The target was a DUF1330 domain-containing protein.

Target sequence: MSESQKMELEALIPETLADAAKRLGGGPVVMINFLRFRDRPLYSDGFEHVKTTSRSAYYEGYASAFQQIATALNISTELIYAGSQLMTLLPKESEVWDDIVIVRYDSFADLCSIIDTPEYALQAEPHREASVVGWRFVATRSVM

Starting minibinder sequence: NEELRRLLRRVEELMELFPRGSRNHNSLEFLHREVRGLIELAKEGTPRGERAIRRKARKFRHWVRRIAREAAAAQ

The two are predicted to dock like this:
Amino acid sequence: MSESQKMELEALIPETLADAAKRLGGGPVVMINFLRFRDRPLYSDGFEHVKTTSRSAYYEGYASAFQQIATALNISTELIYAGSQLMTLLPKESEVWDDIVIVRYDSFADLCSIIDTPEYALQAEPHREASVVGWRFVATRSVM
Amino acid sequence: NEELRRLLRRVEELMELFPRGSRNHNSLEFLHREVRGLIELAKEGTPRGERAIRRKARKFRHWVRRIAREAAAAQ
């Protein structure tokens, strides 16, 4: 399967994050993650602490490490929702997802602070790369 | 591995430049543990271990250089 497919995971680069931080400003953000998991986790050679399923790699590996980093930085996060897609009702020909995860941050800068750490690069990111083959990462703000 | 030991010493030197509890000191504590783990892994001498060492050491050097630049800018 080519990584160039529409579902190919794109990397978060520093320029994209810096541009987003300027446009989003301060104030709370709610990040919506649409996730499509690999059939089996694909870890790089030599990574330890591997997980045996992609879903466990995401939740027990990635999300766990991500939360530990947030806690160490004294950054508050709030899991609003995590669910598995049953079906897409509209449009009929649509992207297929496995899970949708929604997390609130006090600011987009807080999210960036977590990502911009060696702990993220070495302990969290490998689990995400091993587990997720498709990812839509959407910043939103409550309208209510 | 002498390269890994040099990296460890560099991390230790940088830890002296940041307050305990600061973001950079916490990151350096993490890097210190990780480099020590690579030194132990290097003693095993396995091909899998050597590949892991090369990959991680490249990332560690990147972060150490980045933190070092922050220490220099603060002076």

None of these binders was made or tested, so the structures and binding effects are all predictions.

## Step 1: Serine 27

Mutating S to W at position 27, in the binder's second helix, had a negative predicted effect. The serine had rested against the target's P118, and with tryptophan the binder could not be placed reliably. There was probably too little room for such a large ring. The starting design remained the incumbent, the best design so far.

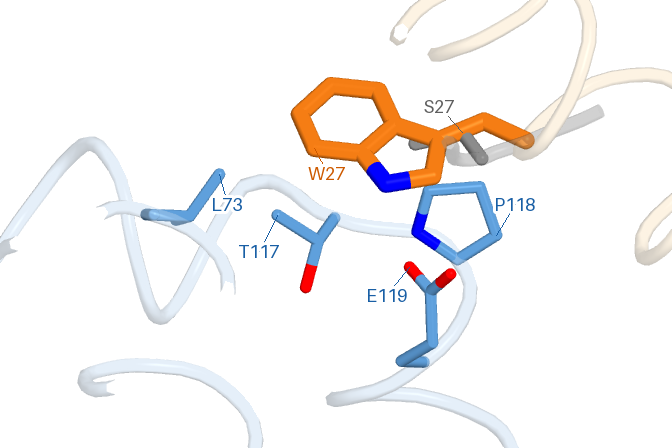
S to W at position 27, with the old side chain in gray, the new one in orange, and target residues L73, T117, P118 and E119 in blue. Throughout, dashed lines are the polar contacts of just the one model drawn; only those that persist from model to model count as bonds in the text.

## Step 2: Arginine 51

In the binder's third helix, R to N at position 51 was predicted to be about neutral. Arginine had formed a salt bridge with the target's D45, which the shorter, uncharged asparagine only grazed. That charge pair seemed to contribute little, as is common for salt bridges exposed to water. The incumbent kept its arginine.

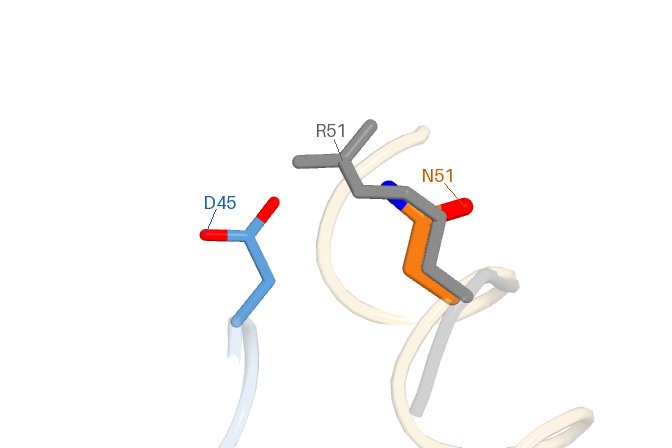
R to N at position 51, shown with the target's D45.

## Step 3: Phenylalanine 30

For F to I at position 30, in the second helix, the predicted effect was negative. The phenylalanine had lain across the target's P118, E119, L122 and Q123, whereas the mutant had no dependable binding mode. Isoleucine is also hydrophobic, but its compact, branched shape probably could not cover as much of this target helix. The mutation was dropped.

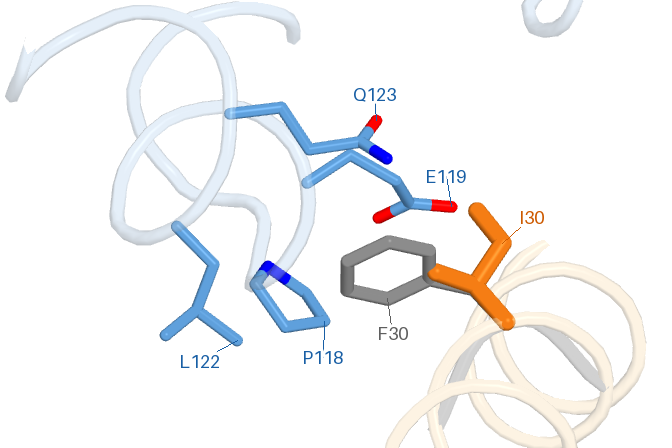
F to I at position 30, overlaid on the earlier design's pose, with target residues P118, E119, L122 and Q123.

## Step 4: Tryptophan 63

This step changed W to V at position 63, in the third helix, and the predicted effect was negative. Tryptophan had covered the target's D116, T117 and P118, where a loop runs into a helix. With valine, the arrangement of the complex became uncertain, plausibly because a small side chain left that junction bare. The incumbent stood.

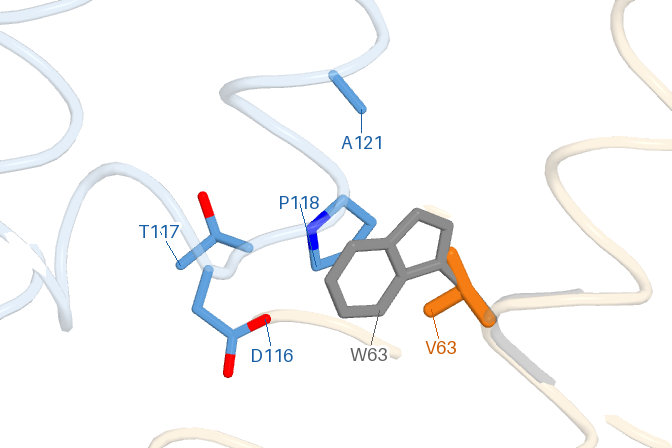
W to V at position 63, laid onto the earlier design's pose, with target residues D116, T117, P118 and A121.

## Step 5: Glutamate 34

The predicted effect of E to D at position 34, in the second helix, was strongly negative. The glutamate had made no consistent contact with the target, yet the mutant lacked a credible docked position, so the contacts did not explain the result. Aspartate keeps the charge but is shorter and less favorable in helices, and either difference may have mattered. The binder kept E34.

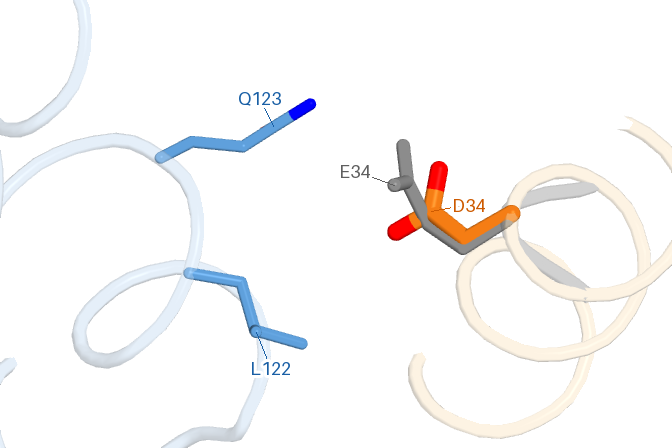
E to D at position 34, superimposed on the earlier design's pose, with the target's L122 and Q123.

## Step 6: Phenylalanine 60

Mutating F to N at position 60, in the third helix, had a positive predicted effect. Phenylalanine had pressed against the target's L122, while asparagine only brushed it. New contacts appeared elsewhere: the binder's R23 met the target's L73, the binder's R48 met the target's D45, and the binder's K56 hydrogen-bonded to the target's backbone at G46.

One reading is that the bulky ring had kept the surrounding surfaces from settling together. The N60 variant became the incumbent.

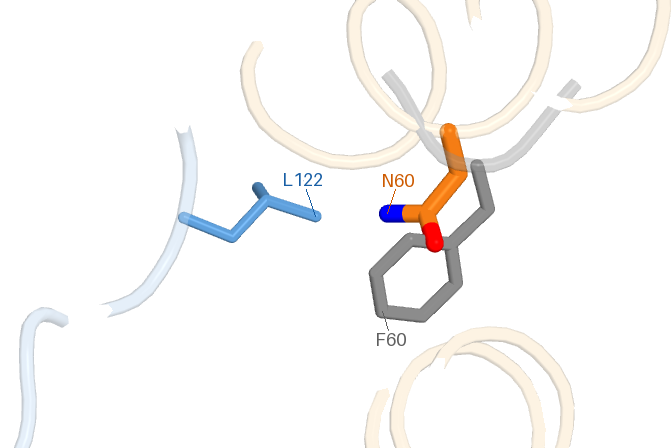
F to N at position 60, shown with the target's L122.

## Step 7: Tryptophan 63

With W to F at position 63, the predicted effect was strongly negative. In the incumbent, tryptophan touched the target's D116, T117, P118 and A121, but the mutant could not be positioned with confidence. An aromatic ring alone was apparently not enough, and the site may have needed the full breadth of tryptophan's fused rings. The mutation was discarded.

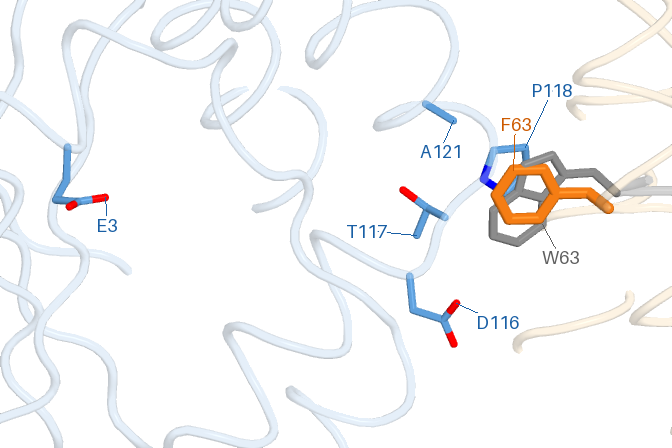
W to F at position 63, with target residues including D116, T117, P118 and A121.

## Step 8: Arginine 66

Further along the third helix, R to L at position 66 had a large negative predicted effect. The arginine had made a salt bridge with the target's D116, and the leucine variant gave no trustworthy model of the complex. Leucine offers a carboxylate neither an opposite charge nor a hydrogen bond, which likely accounted for the loss. The incumbent was unchanged.

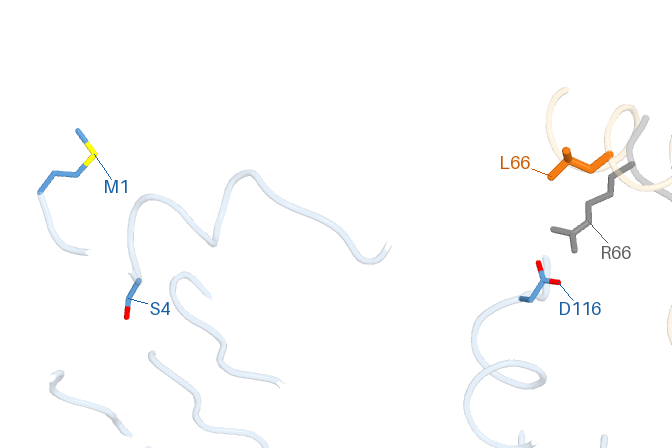
R to L at position 66, with the target's M1, S4 and D116.

## Step 9: Isoleucine 67

For I to F at position 67, also in the third helix, the predicted effect was positive. Isoleucine had made no lasting contact with the target, whereas phenylalanine reached the target's P118. The binder's K59 also gained a hydrogen bond to the target's backbone at A121.

Aromatic rings pack well against proline, so the longer side chain probably helped enclose it. This variant, carrying both N60 and F67, became the incumbent.

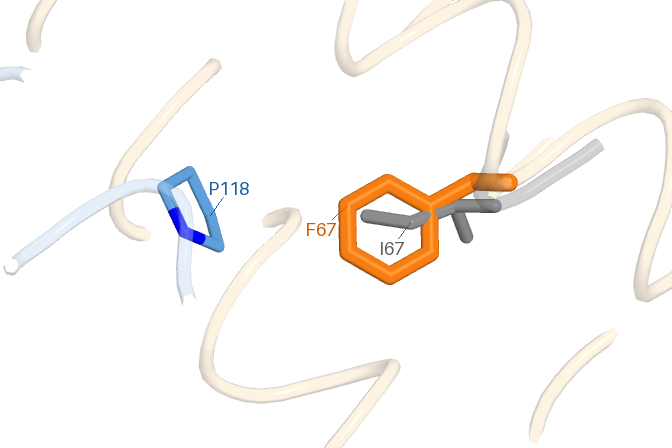
I to F at position 67, shown with the target's P118.

## Step 10: Phenylalanine 30

The predicted effect of F to N at position 30 was strongly negative. The ring had still spanned the target's P118, E119, L122 and Q123, and without it no clear binding mode emerged. Small, polar asparagine was presumably a poor cover for the nonpolar proline and leucine in that patch. The binder retained F30.

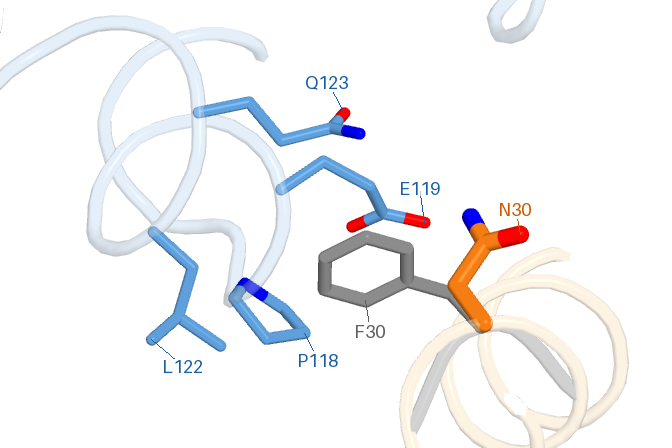
F to N at position 30, overlaid on the earlier design's pose, with target residues P118, E119, L122 and Q123.

## Step 11: Tryptophan 63

Changing W to A at position 63 had a large negative predicted effect. The incumbent's tryptophan sat against the target's D116, T117 and P118, while the alanine variant had no reliable placement. Cutting the side chain back to a methyl group likely removed most of the packing surface at this position. The mutation was not kept.

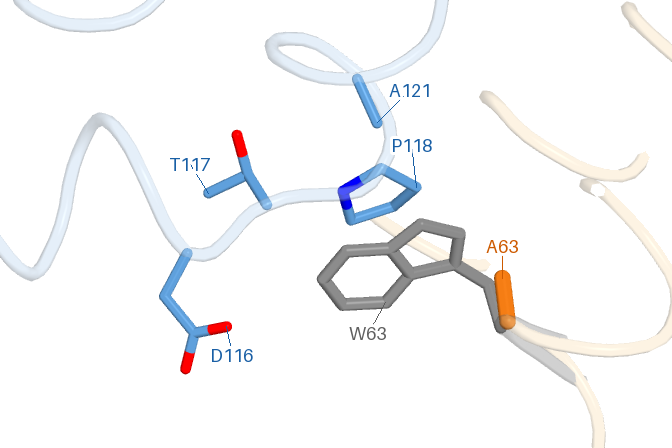
W to A at position 63, laid onto the earlier design's pose, with target residues D116, T117, P118 and A121.

## Step 12: Arginine 66

This step mutated R to Y at position 66, with a negative predicted effect. The salt bridge to the target's D116 gave way to tyrosine packing against the target's P118, and the binder shifted. Its R23 moved from the target's L73 to E119, and its S27 lost both a contact with the target's P118 and a hydrogen bond to E119. The binder's L31 and R33 picked up the target's L122 and E48, respectively.

The new contacts apparently did not make up for those lost, suggesting that the charge pair had helped hold the binder in register. The incumbent stayed.

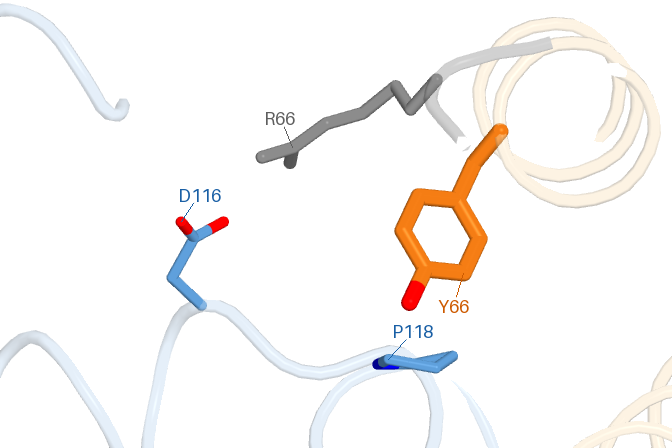
R to Y at position 66, with the target's D116 and P118.

## Step 13: Leucine 31

In the second helix, L to F at position 31 had a strongly negative predicted effect. Leucine had nestled against the target's P118, and phenylalanine left the binder's placement in doubt. With several binder side chains already gathered around that proline, another ring may have overcrowded the site. The incumbent kept L31.

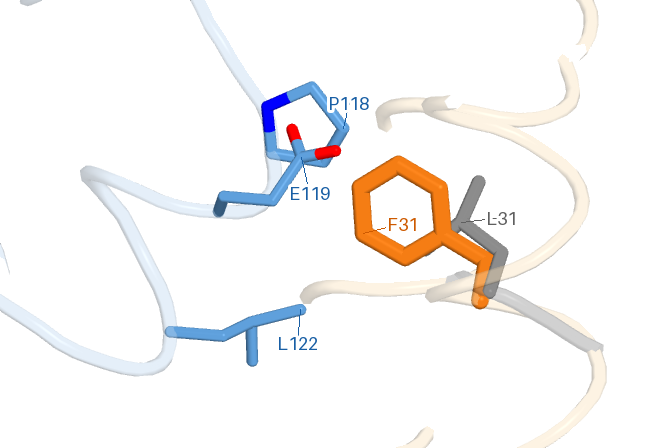
L to F at position 31, superimposed on the earlier design's pose, with target residues P118, E119 and L122.

## Step 14: Asparagine 60

With N to I at position 60, the predicted effect was strongly positive. Where asparagine had only skimmed the target's L122, isoleucine packed against it, and the binder's K56 came into contact with the same leucine.

Taken together, the three residues tried here suggested that size and chemistry both counted. Phenylalanine may have been too bulky, asparagine made room but offered little packing, and isoleucine supplied a nonpolar surface that fit. The design with I60 and F67 became the incumbent.

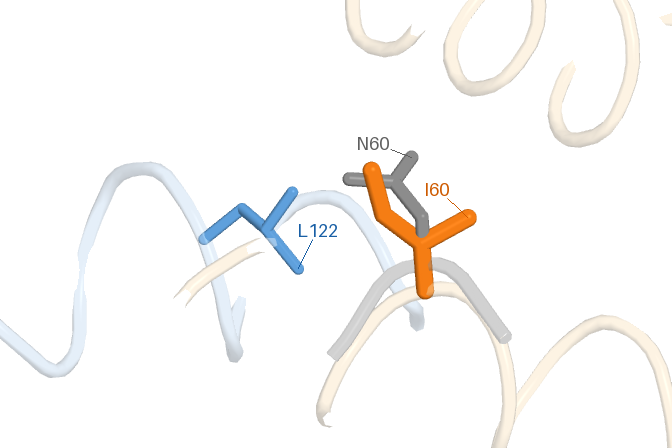
N to I at position 60, shown with the target's L122.

## Step 15: Arginine 55

The predicted effect of R to K at position 55, in the third helix, was roughly neutral. Arginine had touched the target's S44 and hydrogen-bonded to the target's backbone at D45. Lysine kept the contact with S44 and made its hydrogen bond to that residue instead. The loop seemed to accept either long, flexible donor, and the incumbent kept R55.

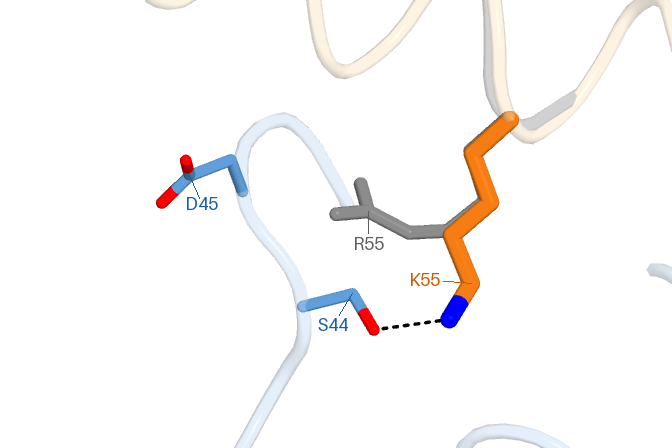
R to K at position 55, with the target's S44 and D45.

## Step 16: Tryptophan 63

For W to M at position 63, the predicted effect was strongly negative. Methionine still touched the target's P118 but exchanged D116 and T117 for A121 and L122. Hydrogen bonds were also lost between the binder's S27 and the target's E119, and between the binder's K59 and the target's A121 backbone.

Like valine, phenylalanine and alanine, methionine apparently could not reproduce tryptophan's broad, rigid surface. The incumbent held.

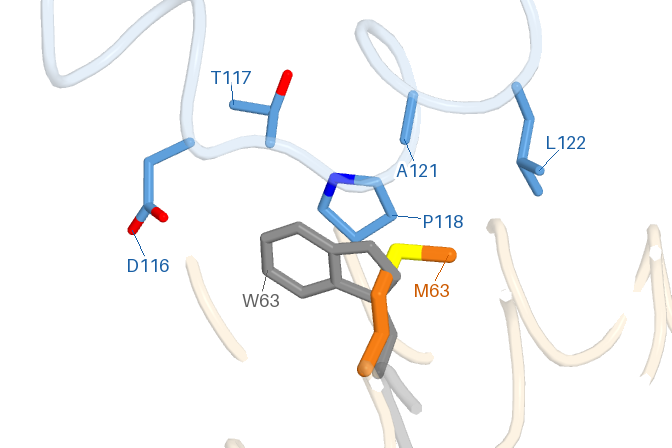
W to M at position 63, with target residues D116, T117, P118, A121 and L122.

## Step 17: Phenylalanine 30

Mutating F to H at position 30 had a large negative predicted effect. Histidine kept the contacts with the target's polar E119 and Q123 but lost those with its nonpolar P118 and L122. The binder's K56 also lost touch with that leucine. Alongside the isoleucine and asparagine results, this suggested that the position needed both a flat ring and a hydrophobic surface. The mutation was set aside.

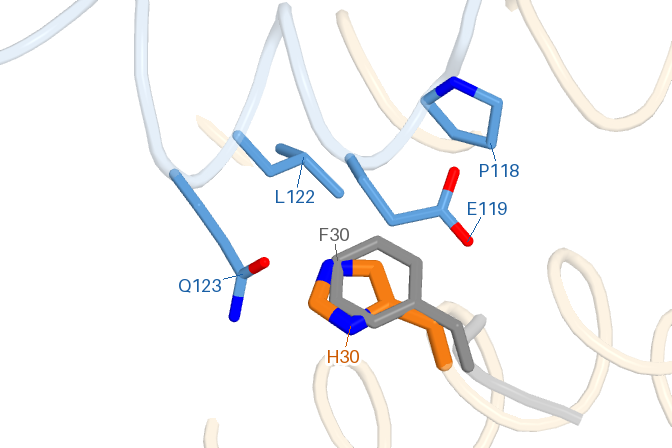
F to H at position 30, with target residues P118, E119, L122 and Q123.

## Step 18: Arginine 66

Changing R to K at position 66 had essentially no predicted effect. Lysine preserved the salt bridge with the target's D116, and the binder's R23 gained a hydrogen bond to the target's backbone at L73. Since leucine and tyrosine had both done worse, positive charge seemed to be the feature that mattered. The incumbent kept R66.

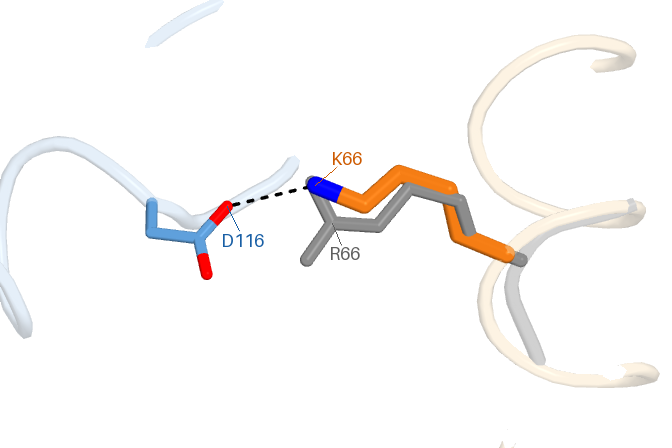
R to K at position 66, shown with the target's D116.

## The overall best design

The best design was the incumbent from step 14, which was predicted to be far better than the start. It differed from the starting sequence by two mutations, F to I at position 60 and I to F at position 67, and its interface was modelled with confidence.

Final sequence: NEELRRLLRRVEELMELFPRGSRNHNSLEFLHREVRGLIELAKEGTPRGERAIRRKARKIRHWVRRFAREAAAAQ

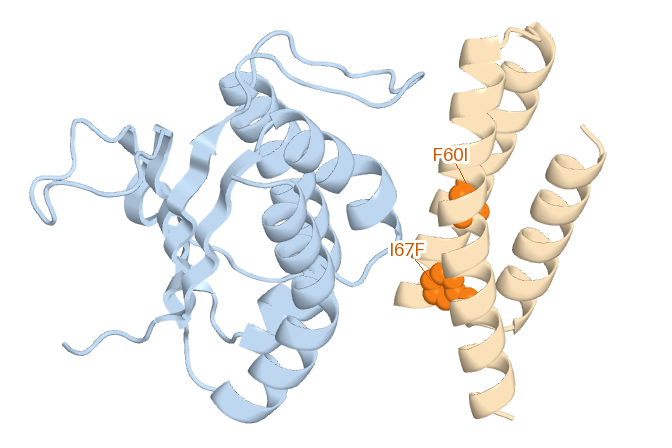
The whole final complex, with the target in pale blue, the binder in pale orange, and the side chains that differ from the start as orange spheres.

## What this target wants

The predictions favored a binder that fitted closely around the target's P118 and L122. Two binder aromatics appeared to carry much of the interface: F30 across the target helix, and W63 over the junction from D116 to P118. Neither tolerated any replacement tried. Around them, the predictions favored phenylalanine at position 67 to reach the target's P118, and a medium-sized hydrophobic residue, isoleucine, at position 60 to meet its L122.

Among the charged binder positions, the predictions favored arginine or lysine at 66, opposite the target's D116. They also preferred glutamate to aspartate at 34, which touched the target's L122 in the final model. Binder positions 51 and 55, facing the target loop around S44 and D45, each tolerated the one substitution tried.

The changes to avoid, going by these predictions, were adding bulky rings at binder positions 27 or 31, putting a smaller or more polar residue at 30, shrinking 63, shortening 34, and removing the positive charge at 66.